# Nanobody substitutions at the surface of PurS

The nanobody covers a patch of PurS, a subunit of phosphoribosylformylglycinamidine synthase from Alphaproteobacteria, where a helix lies beside a strand. The patch mixes hydrophobic and charged side chains.

Target sequence: MTIDVIIDIFPKKEVLNPETEAVKKTLSNLGYKNIDELVLSKQIKLSFKNLNEEDCIYQSKLMCDQILVNTNIQDYEISLLKKD

Starting nanobody: DVQLVESGGGLVQPGGSLRLSCAASGRSFSAGPRGWFRQAPGKAREFVVAIRYFDGTYDAVSLEGRFTISRDNAKNTVYLQINSLRPEDTAVYYCASSNIYRQYPSQDASDYMYWGQGTLVTVSS

Computed backbone of the complex, before any changes:
Amino acid sequence: MTIDVIIDIFPKKEVLNPETEAVKKTLSNLGYKNIDELVLSKQIKLSFKNLNEEDCIYQSKLMCDQILVNTNIQDYEISLLKKD
Amino acid sequence: DVQLVESGGGLVQPGGSLRLSCAASGRSFSAGPRGWFRQAPGKAREFVVAIRYFDGTYDAVSLEGRFTISRDNAKNTVYLQINSLRPEDTAVYYCASSNIYRQYPSQDASDYMYWGQGTLVTVSS
């Protein structure tokens, strides 16, 4: 039995993200003027064996706090992938 | 999917108290918050309170101290206690649930995926 978890990692709104600013500038120079918001994010999928849903979320949170996320400049969201 | 049913609304006098209940059925996501929003006639839906139970710990956020929230995990039910009721508290109160774990219970309605039908609270003037 496996449980799939989705982790979305994205910059904090209040923290300037140089990559996002560079992409915004390039898109503006190319003529794309009607963009209200641009967010660059990373998605990590994890598959757990032999764990219940709560433990999968708990271990994912620990991984985020310990290594996957720089919590000074990023936020994260954890959800379960709906299985077919 | 989660189905949410509110109860406990009614007519109350200013200065009174009221307890609203939200029972959940179906598959719930305990690491996501359960909360209450309200909507008065002609106004936008407003955050009231939310609670999350995760890793043996309750985390709660409320609009003001007059609003408190508690959870009965055995009944899969959350309760909103409203104290010192005022006429401006008149609104339809909605229970909401999210299936996303965040570092904090969200106060933004767009982060909640499941909604109840609402229960009307009327505070006489």
């Amino acid at each position: 039995m496996t449980i799939d978890v989705i982790i979305d990692i994205f910059p904090k709104k209040e923290v300037l993200n140089p990559e996002t600013e560079a992409v915004k500038k390039t898109l503006s120079n190319l003529g794309y003027k009607n963009i209200d918001e641009l967010v660059l994010s990373k998605q990590i999928k994890l598959s757990f064996k032999n764990l219940n849903e709560e433990d999968c979320i708990y271990q994912s949170k620990l991984m985020c706090d310990q290594i996957l996320v720089n919590t000074n400049i990023q936020d994260y969201e954890i959800s379960l992938l709906k299985k077919d | 999917d989660v189905q949410l049913v509110e109860s406990g609304g009614g007519l109350v006098q200013p200065g009174g108290s009221l307890r609203l209940s939200c029972a959940a059925s179906g598959r719930s996501f305990s690491a996501g918050p359960r909360g209450w929003f309200r909507q008065a006639p002609g106004k936008a839906r407003e955050f009231v309170v939310a609670i999350r139970y995760f890793d043996g710990t309750y985390d709660a956020v409320s609009l003001e101290g007059r609003f408190t929230i508690s959870r009965d995990n055995a009944k899969n039910t959350v309760y909103l206690q409203i104290n010192s009721l005022r006429p401006e508290d008149t609104a339809v109160y909605y229970c909401a649930s999210s299936n996303i774990y965040r570092q904090y219970p969200s106060q933004d309605a767009s982060d909640y995926m499941y909604w109840g039908q609402g229960t009307l609270v009327t505070v006489s003037s």

Numbering is sequential along each chain and follows no antibody scheme. Nothing here is measured in a lab: the structures are predicted, and each effect is judged from the modelled interface.

At the start, the binder's CDR1 reaches target E53, I57 and L80, while CDR2 rests against I57 and Y58. CDR3 follows target Y76, E77 and I78 and also meets I57 and K61. Each step modifies the running best, initially the starting nanobody, and is compared with it.

## F54->V + Q103->F

Problem: How does the binder fare with F54->V in CDR2 and Q103->F in CDR3?

Solution: The pair is strongly disfavored by the calculation. Binder F54 rests against target I57 and Y58, and Q103 against Y76, but the variant cannot be placed reliably. Either substitution could be responsible.

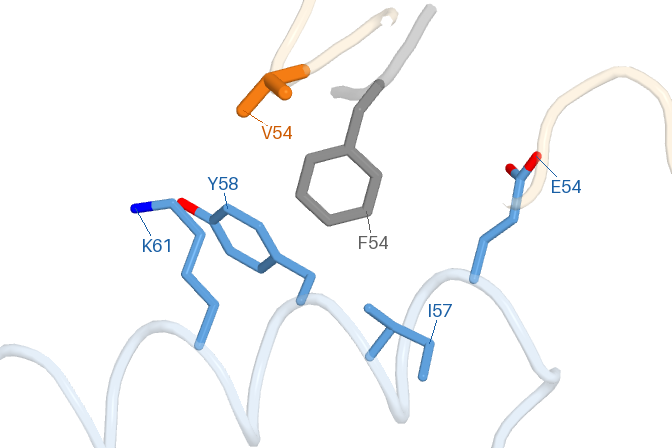
F54->V overlaid on the earlier pose near target I57 and Y58, with the old side chain gray, the new one orange and target residues blue. The close-ups each come from a single predicted structure, whose polar contacts are dashed; the discussion ignores those that don't recur across predictions.

## Q103->W

Problem: What does Q103->W do by itself?

Solution: It brings a large predicted loss. Glutamine lies against target Y76, whereas tryptophan leaves the binder's position uncertain. The bulky indole may not fit beside the strand.

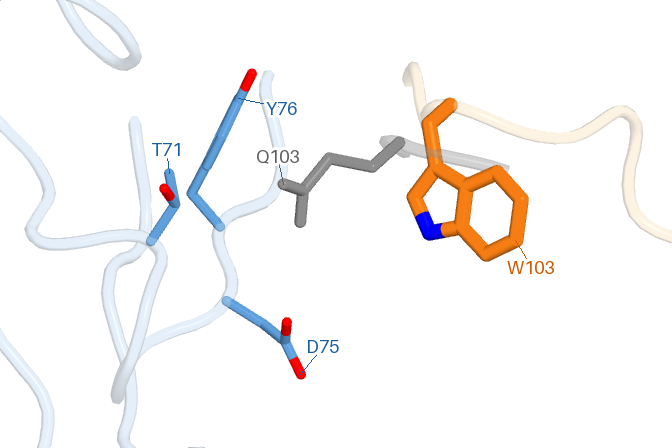
Q103->W near target T71, D75 and Y76.

## Y101->D

Problem: What follows from Y101->D in CDR3?

Solution: The variant is predicted to bind far more weakly. Binder Y101 nestles among target I57, K61, Y76 and I78, and its backbone hydrogen-bonds to that of I78. No dependable arrangement emerges with aspartate, which is probably too small and polar for this largely hydrophobic spot.

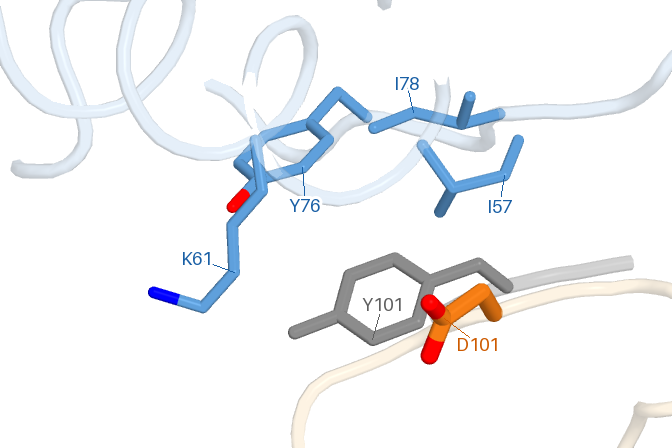
Y101->D overlaid on the earlier pose near target I57, K61, Y76 and I78.

## F54->M

Problem: How does F54->M compare?

Solution: It underperforms in silico. Methionine touches target K61 instead of I57 and Y58, while binder A31 settles against I57. A flexible chain seems to cover this helix face less well than a flat ring.

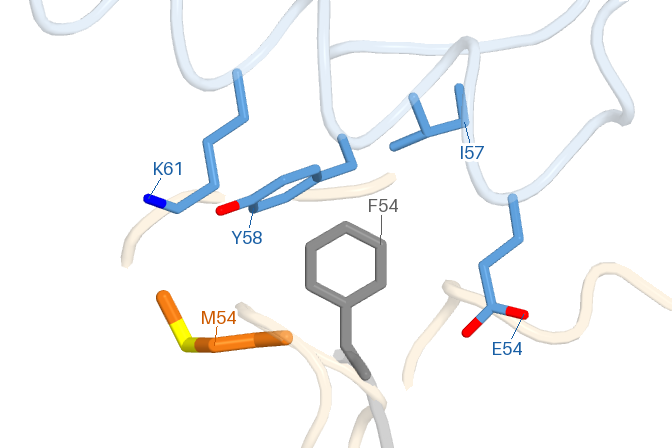
F54->M near target I57, Y58 and K61.

## F29->Q + R102->Y

Problem: What comes of F29->Q in CDR1 with R102->Y in CDR3?

Solution: Together they are predicted to destabilize the complex severely. They remove the ring touching target I57 and L80 and the charge paired with E77. The resulting model is unreliable, and the two effects cannot be separated.

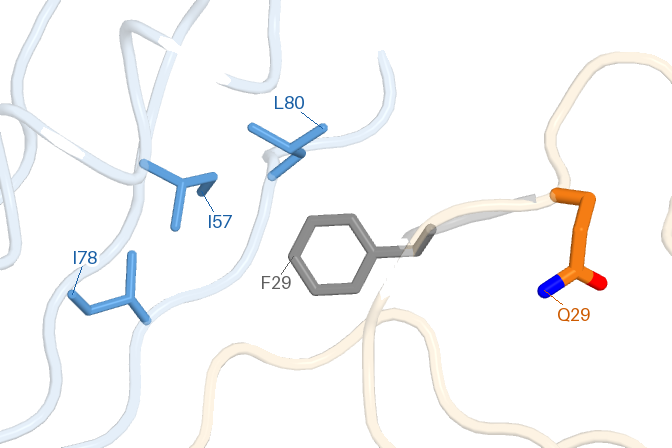
F29->Q overlaid on the earlier pose near target I57, I78 and L80.

## R102->P

Problem: What is the effect of R102->P?

Solution: The calculation disfavors it heavily, finding no convincing placement. Binder R102 lies along target E77 and forms a salt bridge with it. Proline lacks that charge and may also distort the neighboring backbone.

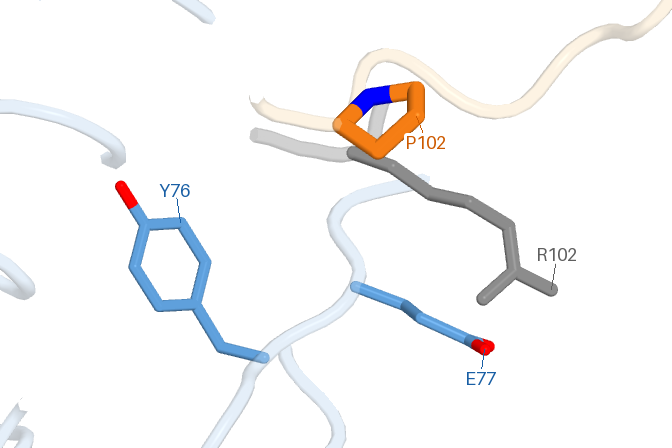
R102->P overlaid on the earlier pose near target Y76 and E77.

## Y101->N

Problem: How does the binder respond to Y101->N?

Solution: The predicted loss is large, and the docking is uncertain. Since neutral asparagine fails as aspartate does, the likely cause is losing the ring among target I57, K61, Y76 and I78.

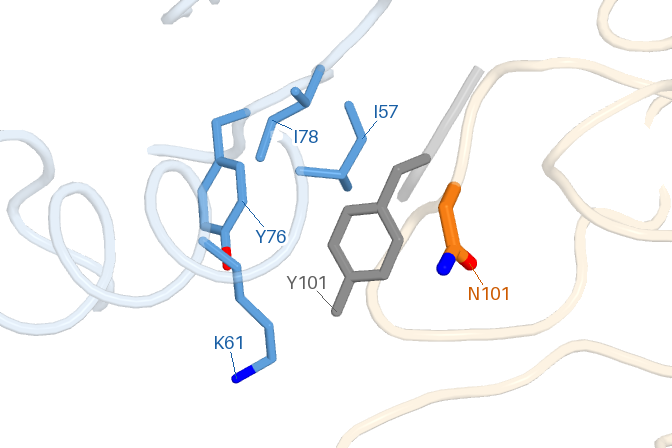
Y101->N overlaid on the earlier pose near target I57, K61, Y76 and I78.

## Q103->Y

Problem: What happens with Q103->Y?

Solution: It underperforms badly in silico. Glutamine's contact with target Y76 gives way to an unsettled model, again suggesting little room for a ring.

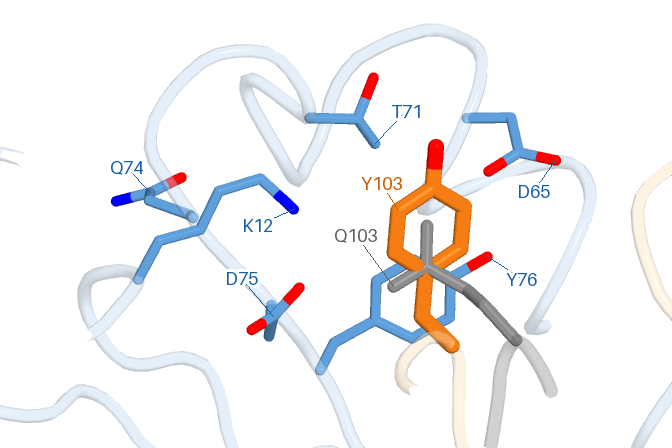
Q103->Y near target D75 and Y76.

## I100->Q

Problem: What does I100->Q do in CDR3?

Solution: Much weaker binding is predicted, with no trustworthy geometry. Binder I100 leans on target E77. Although that partner is charged, the branched, nonpolar isoleucine may suit its carbon stem or help the loop stay extended.

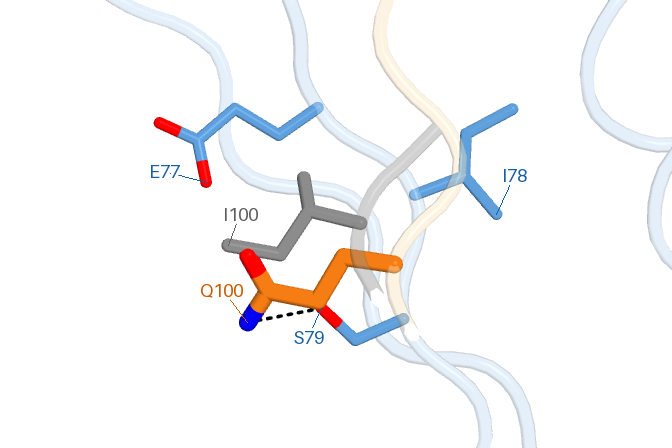
I100->Q near target E77, I78 and S79.

## R102->N

Problem: How does R102->N fare?

Solution: It is a predicted loss. Short, neutral asparagine only grazes target E77 and forms no salt bridge, suggesting that arginine's reach and charge matter.

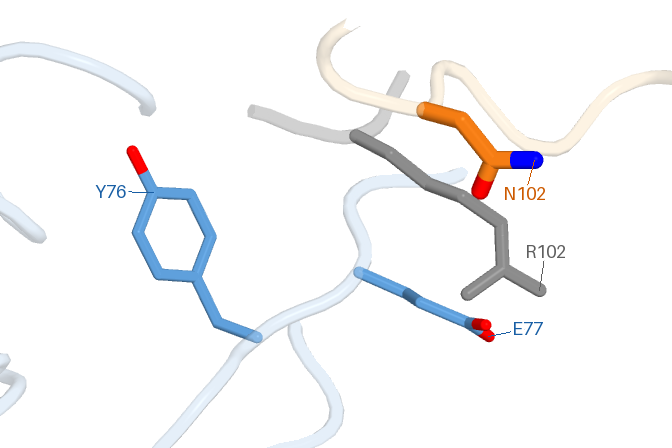
R102->N near target Y76 and E77.

## A31->V + Q103->S

Problem: What results from A31->V in CDR1 with Q103->S?

Solution: The pair is favored by the calculation and becomes the running best. Valine presses against target I57, which alanine only brushes. Serine keeps the contact with target Y76 and adds hydrogen bonds to D75 and the Y76 backbone, including a backbone-to-backbone bond.

Elsewhere, binder D55 hydrogen-bonds to target Y58, and binder Y104 meets F10 and D75. A small side chain at 103 may let CDR3 approach the strand, but neither substitution can be credited alone.

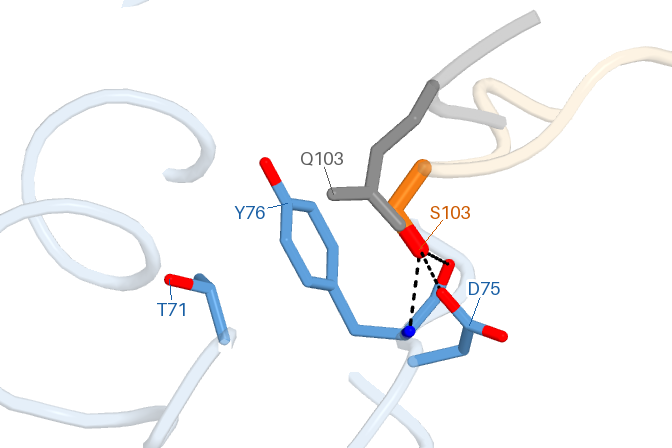
Q103->S near target T71, D75 and Y76.

## Y101->I + S103->D

Problem: What do Y101->I and S103->D do to the new running best?

Solution: They are predicted to destabilize the complex greatly, leaving its arrangement in doubt. Isoleucine removes the ring spanning the target's helix and strand, while aspartate puts a negative charge where serine bonds to target D75. Either could explain the result.

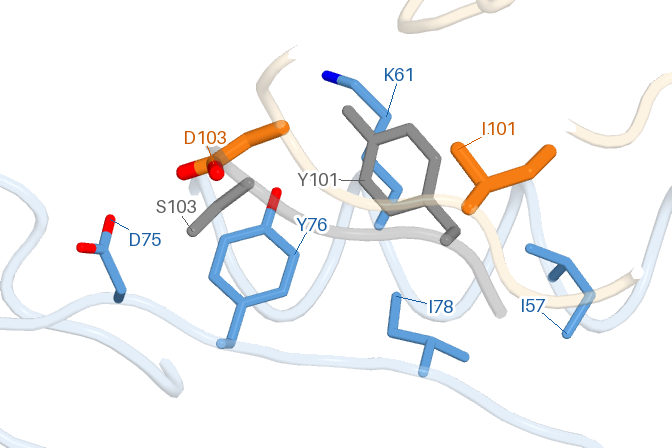
Y101->I + S103->D overlaid on the earlier pose near target I57, K61, D75, Y76 and I78.

## I100->V

Problem: How does I100->V compare?

Solution: Predicted binding is about the same, so the running best stands. Valine keeps the contact with target E77. Unlike glutamine, it shares isoleucine's nonpolar branching, which may be what counts.

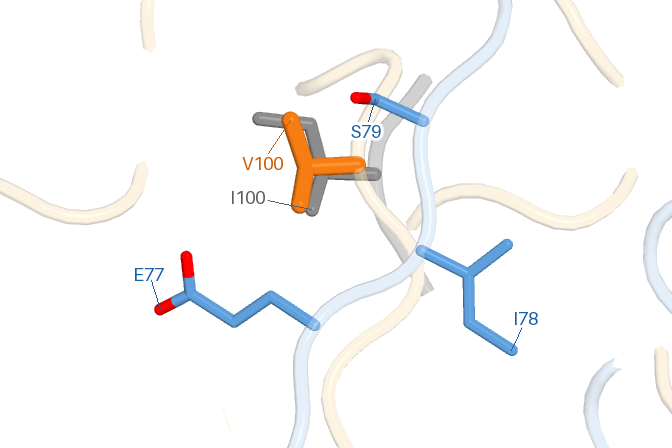
I100->V near target E77, I78 and S79.

## R102->N with V31 and S103

Problem: What does R102->N do in this background?

Solution: It is strongly disfavored, and this time the binder has no reliable position. The added contacts around binder S103 apparently cannot replace the salt bridge to target E77.

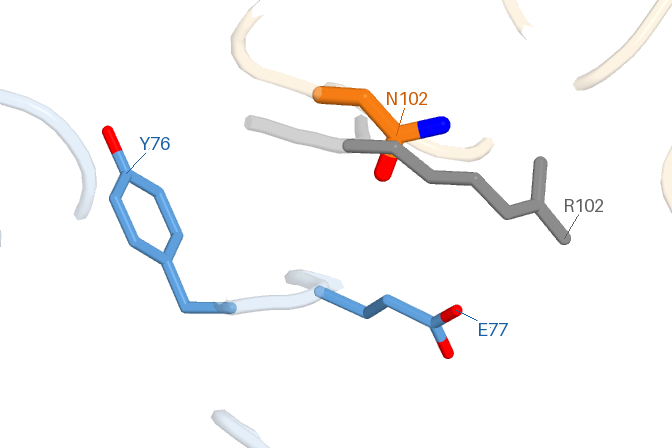
R102->N overlaid on the earlier pose near target Y76 and E77.

## I100->V + D108->K

Problem: What happens when I100->V accompanies D108->K in CDR3?

Solution: The calculation sees little difference, and neither substitution is kept. Valine still touches target E77, and binder position 108 makes no lasting target contact with either charge.

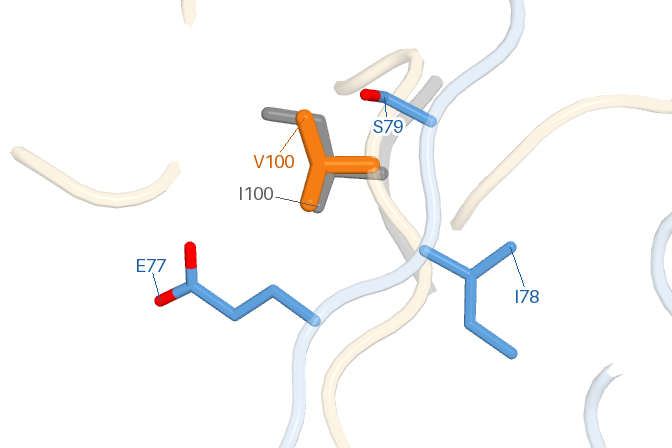
I100->V near target E77, I78 and S79.

## S103->M

Problem: What is the outcome of S103->M?

Solution: A large loss is predicted, with no credible docking. Methionine is longer than serine and lacks its hydroxyl, so it probably disrupts the close hydrogen bonding with target D75 and Y76.

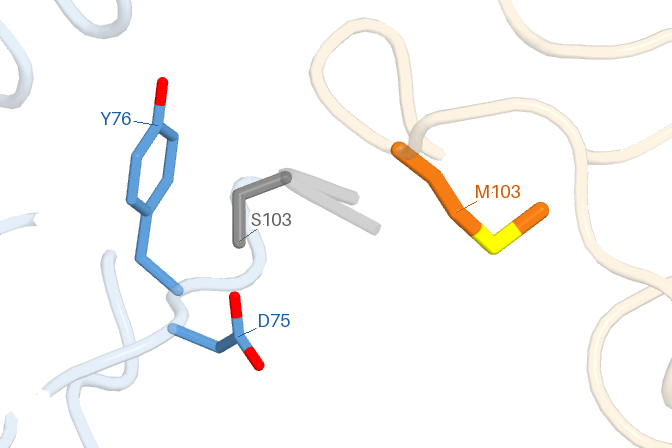
S103->M overlaid on the earlier pose near target D75 and Y76.

## S103->F

Problem: How does S103->F fare?

Solution: It is predicted to bind much more weakly. Serine's bonds to target D75 and Y76 give way to an uncertain model, as with the other rings tried here.

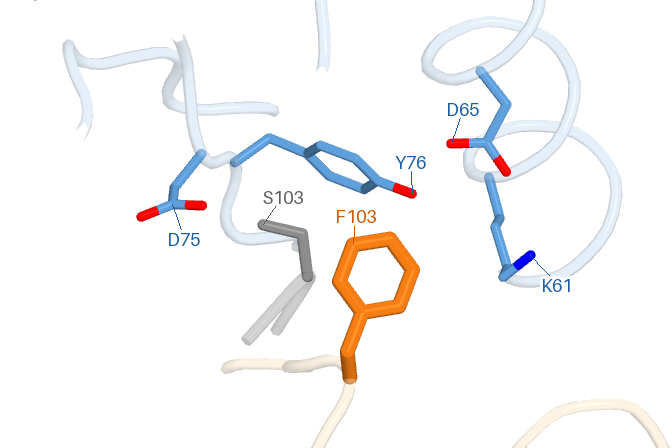
S103->F near target K61, D65, D75 and Y76.

## P105->K

Problem: What follows from P105->K in CDR3?

Solution: It outperforms the running best in silico and is carried forward. The contacts do not explain why. Neither residue steadily touches the target, and the binder loses both a contact between its F54 and target K61 and the hydrogen bond from D55 to target Y58. A change in loop flexibility or charge is possible.

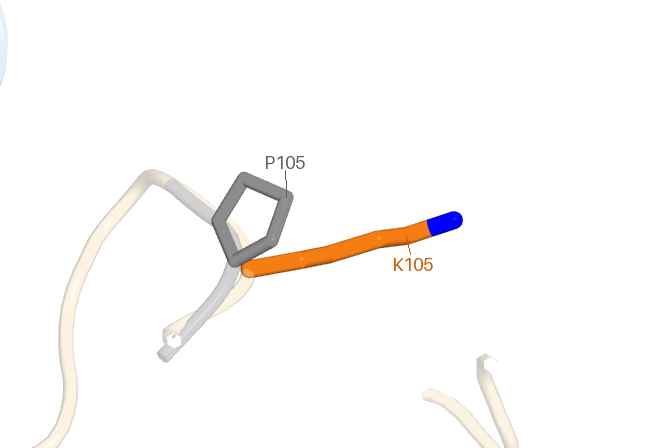
P105->K, with no target residue close enough to be drawn.

## R52->N + I100->V

Problem: What comes of R52->N in CDR2 with I100->V?

Solution: The pair is roughly neutral in the calculation and is not kept. Binder position 52 has no persistent target contact either way, and valine stays against target E77. Binder Y53 and F54 gain contacts with target I57 and K61, respectively, without a clear predicted benefit.

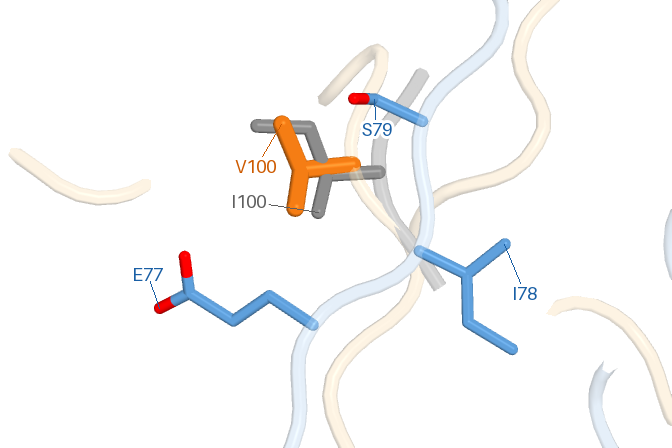
I100->V near target E77, I78 and S79.

## What the predictions favor

The best design carries A31->V + Q103->S + P105->K. It far outperforms the start in silico, although its predicted interface is only moderately confident.

Final nanobody: DVQLVESGGGLVQPGGSLRLSCAASGRSFSVGPRGWFRQAPGKAREFVVAIRYFDGTYDAVSLEGRFTISRDNAKNTVYLQINSLRPEDTAVYYCASSNIYRSYKSQDASDYMYWGQGTLVTVSS

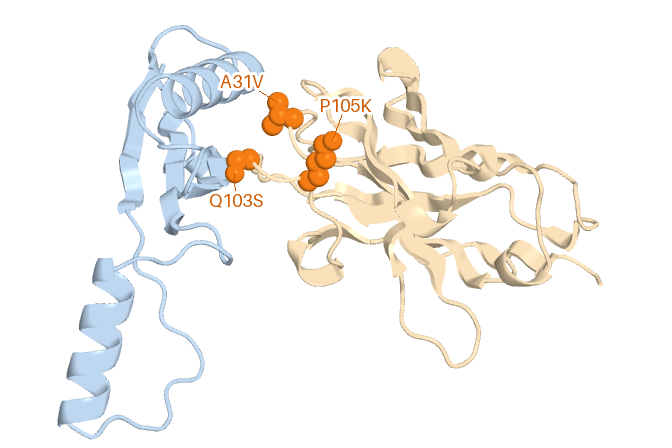
The whole final complex, with the target pale blue, the binder pale orange and side chains that differ from the start as orange spheres.

Along the target's strand, the predictions favor a close-fitting CDR3. Binder position 100 suits a branched, nonpolar isoleucine or valine against target E77. Position 101 wants its tyrosine ring against K61, Y76 and I78, with a backbone bond to I78, and position 102 wants arginine's salt bridge to E77. A small serine at 103 bonds to D75 and Y76, while binder Y104 rests on F10 and D75 and hydrogen-bonds to E77.

On the target's helix, the best model places binder F54 against Y58, V31 against I57 and R27 in a salt bridge with E53. V31 is tested only together with S103, and R27 and Y104 are never varied. Lysine is favored over proline at 105 for unclear reasons.

The predictions argue against glutamine at binder position 100, small polar residues at 101, losing the arginine at 102, rings or methionine at 103, and methionine in place of the ring at 54.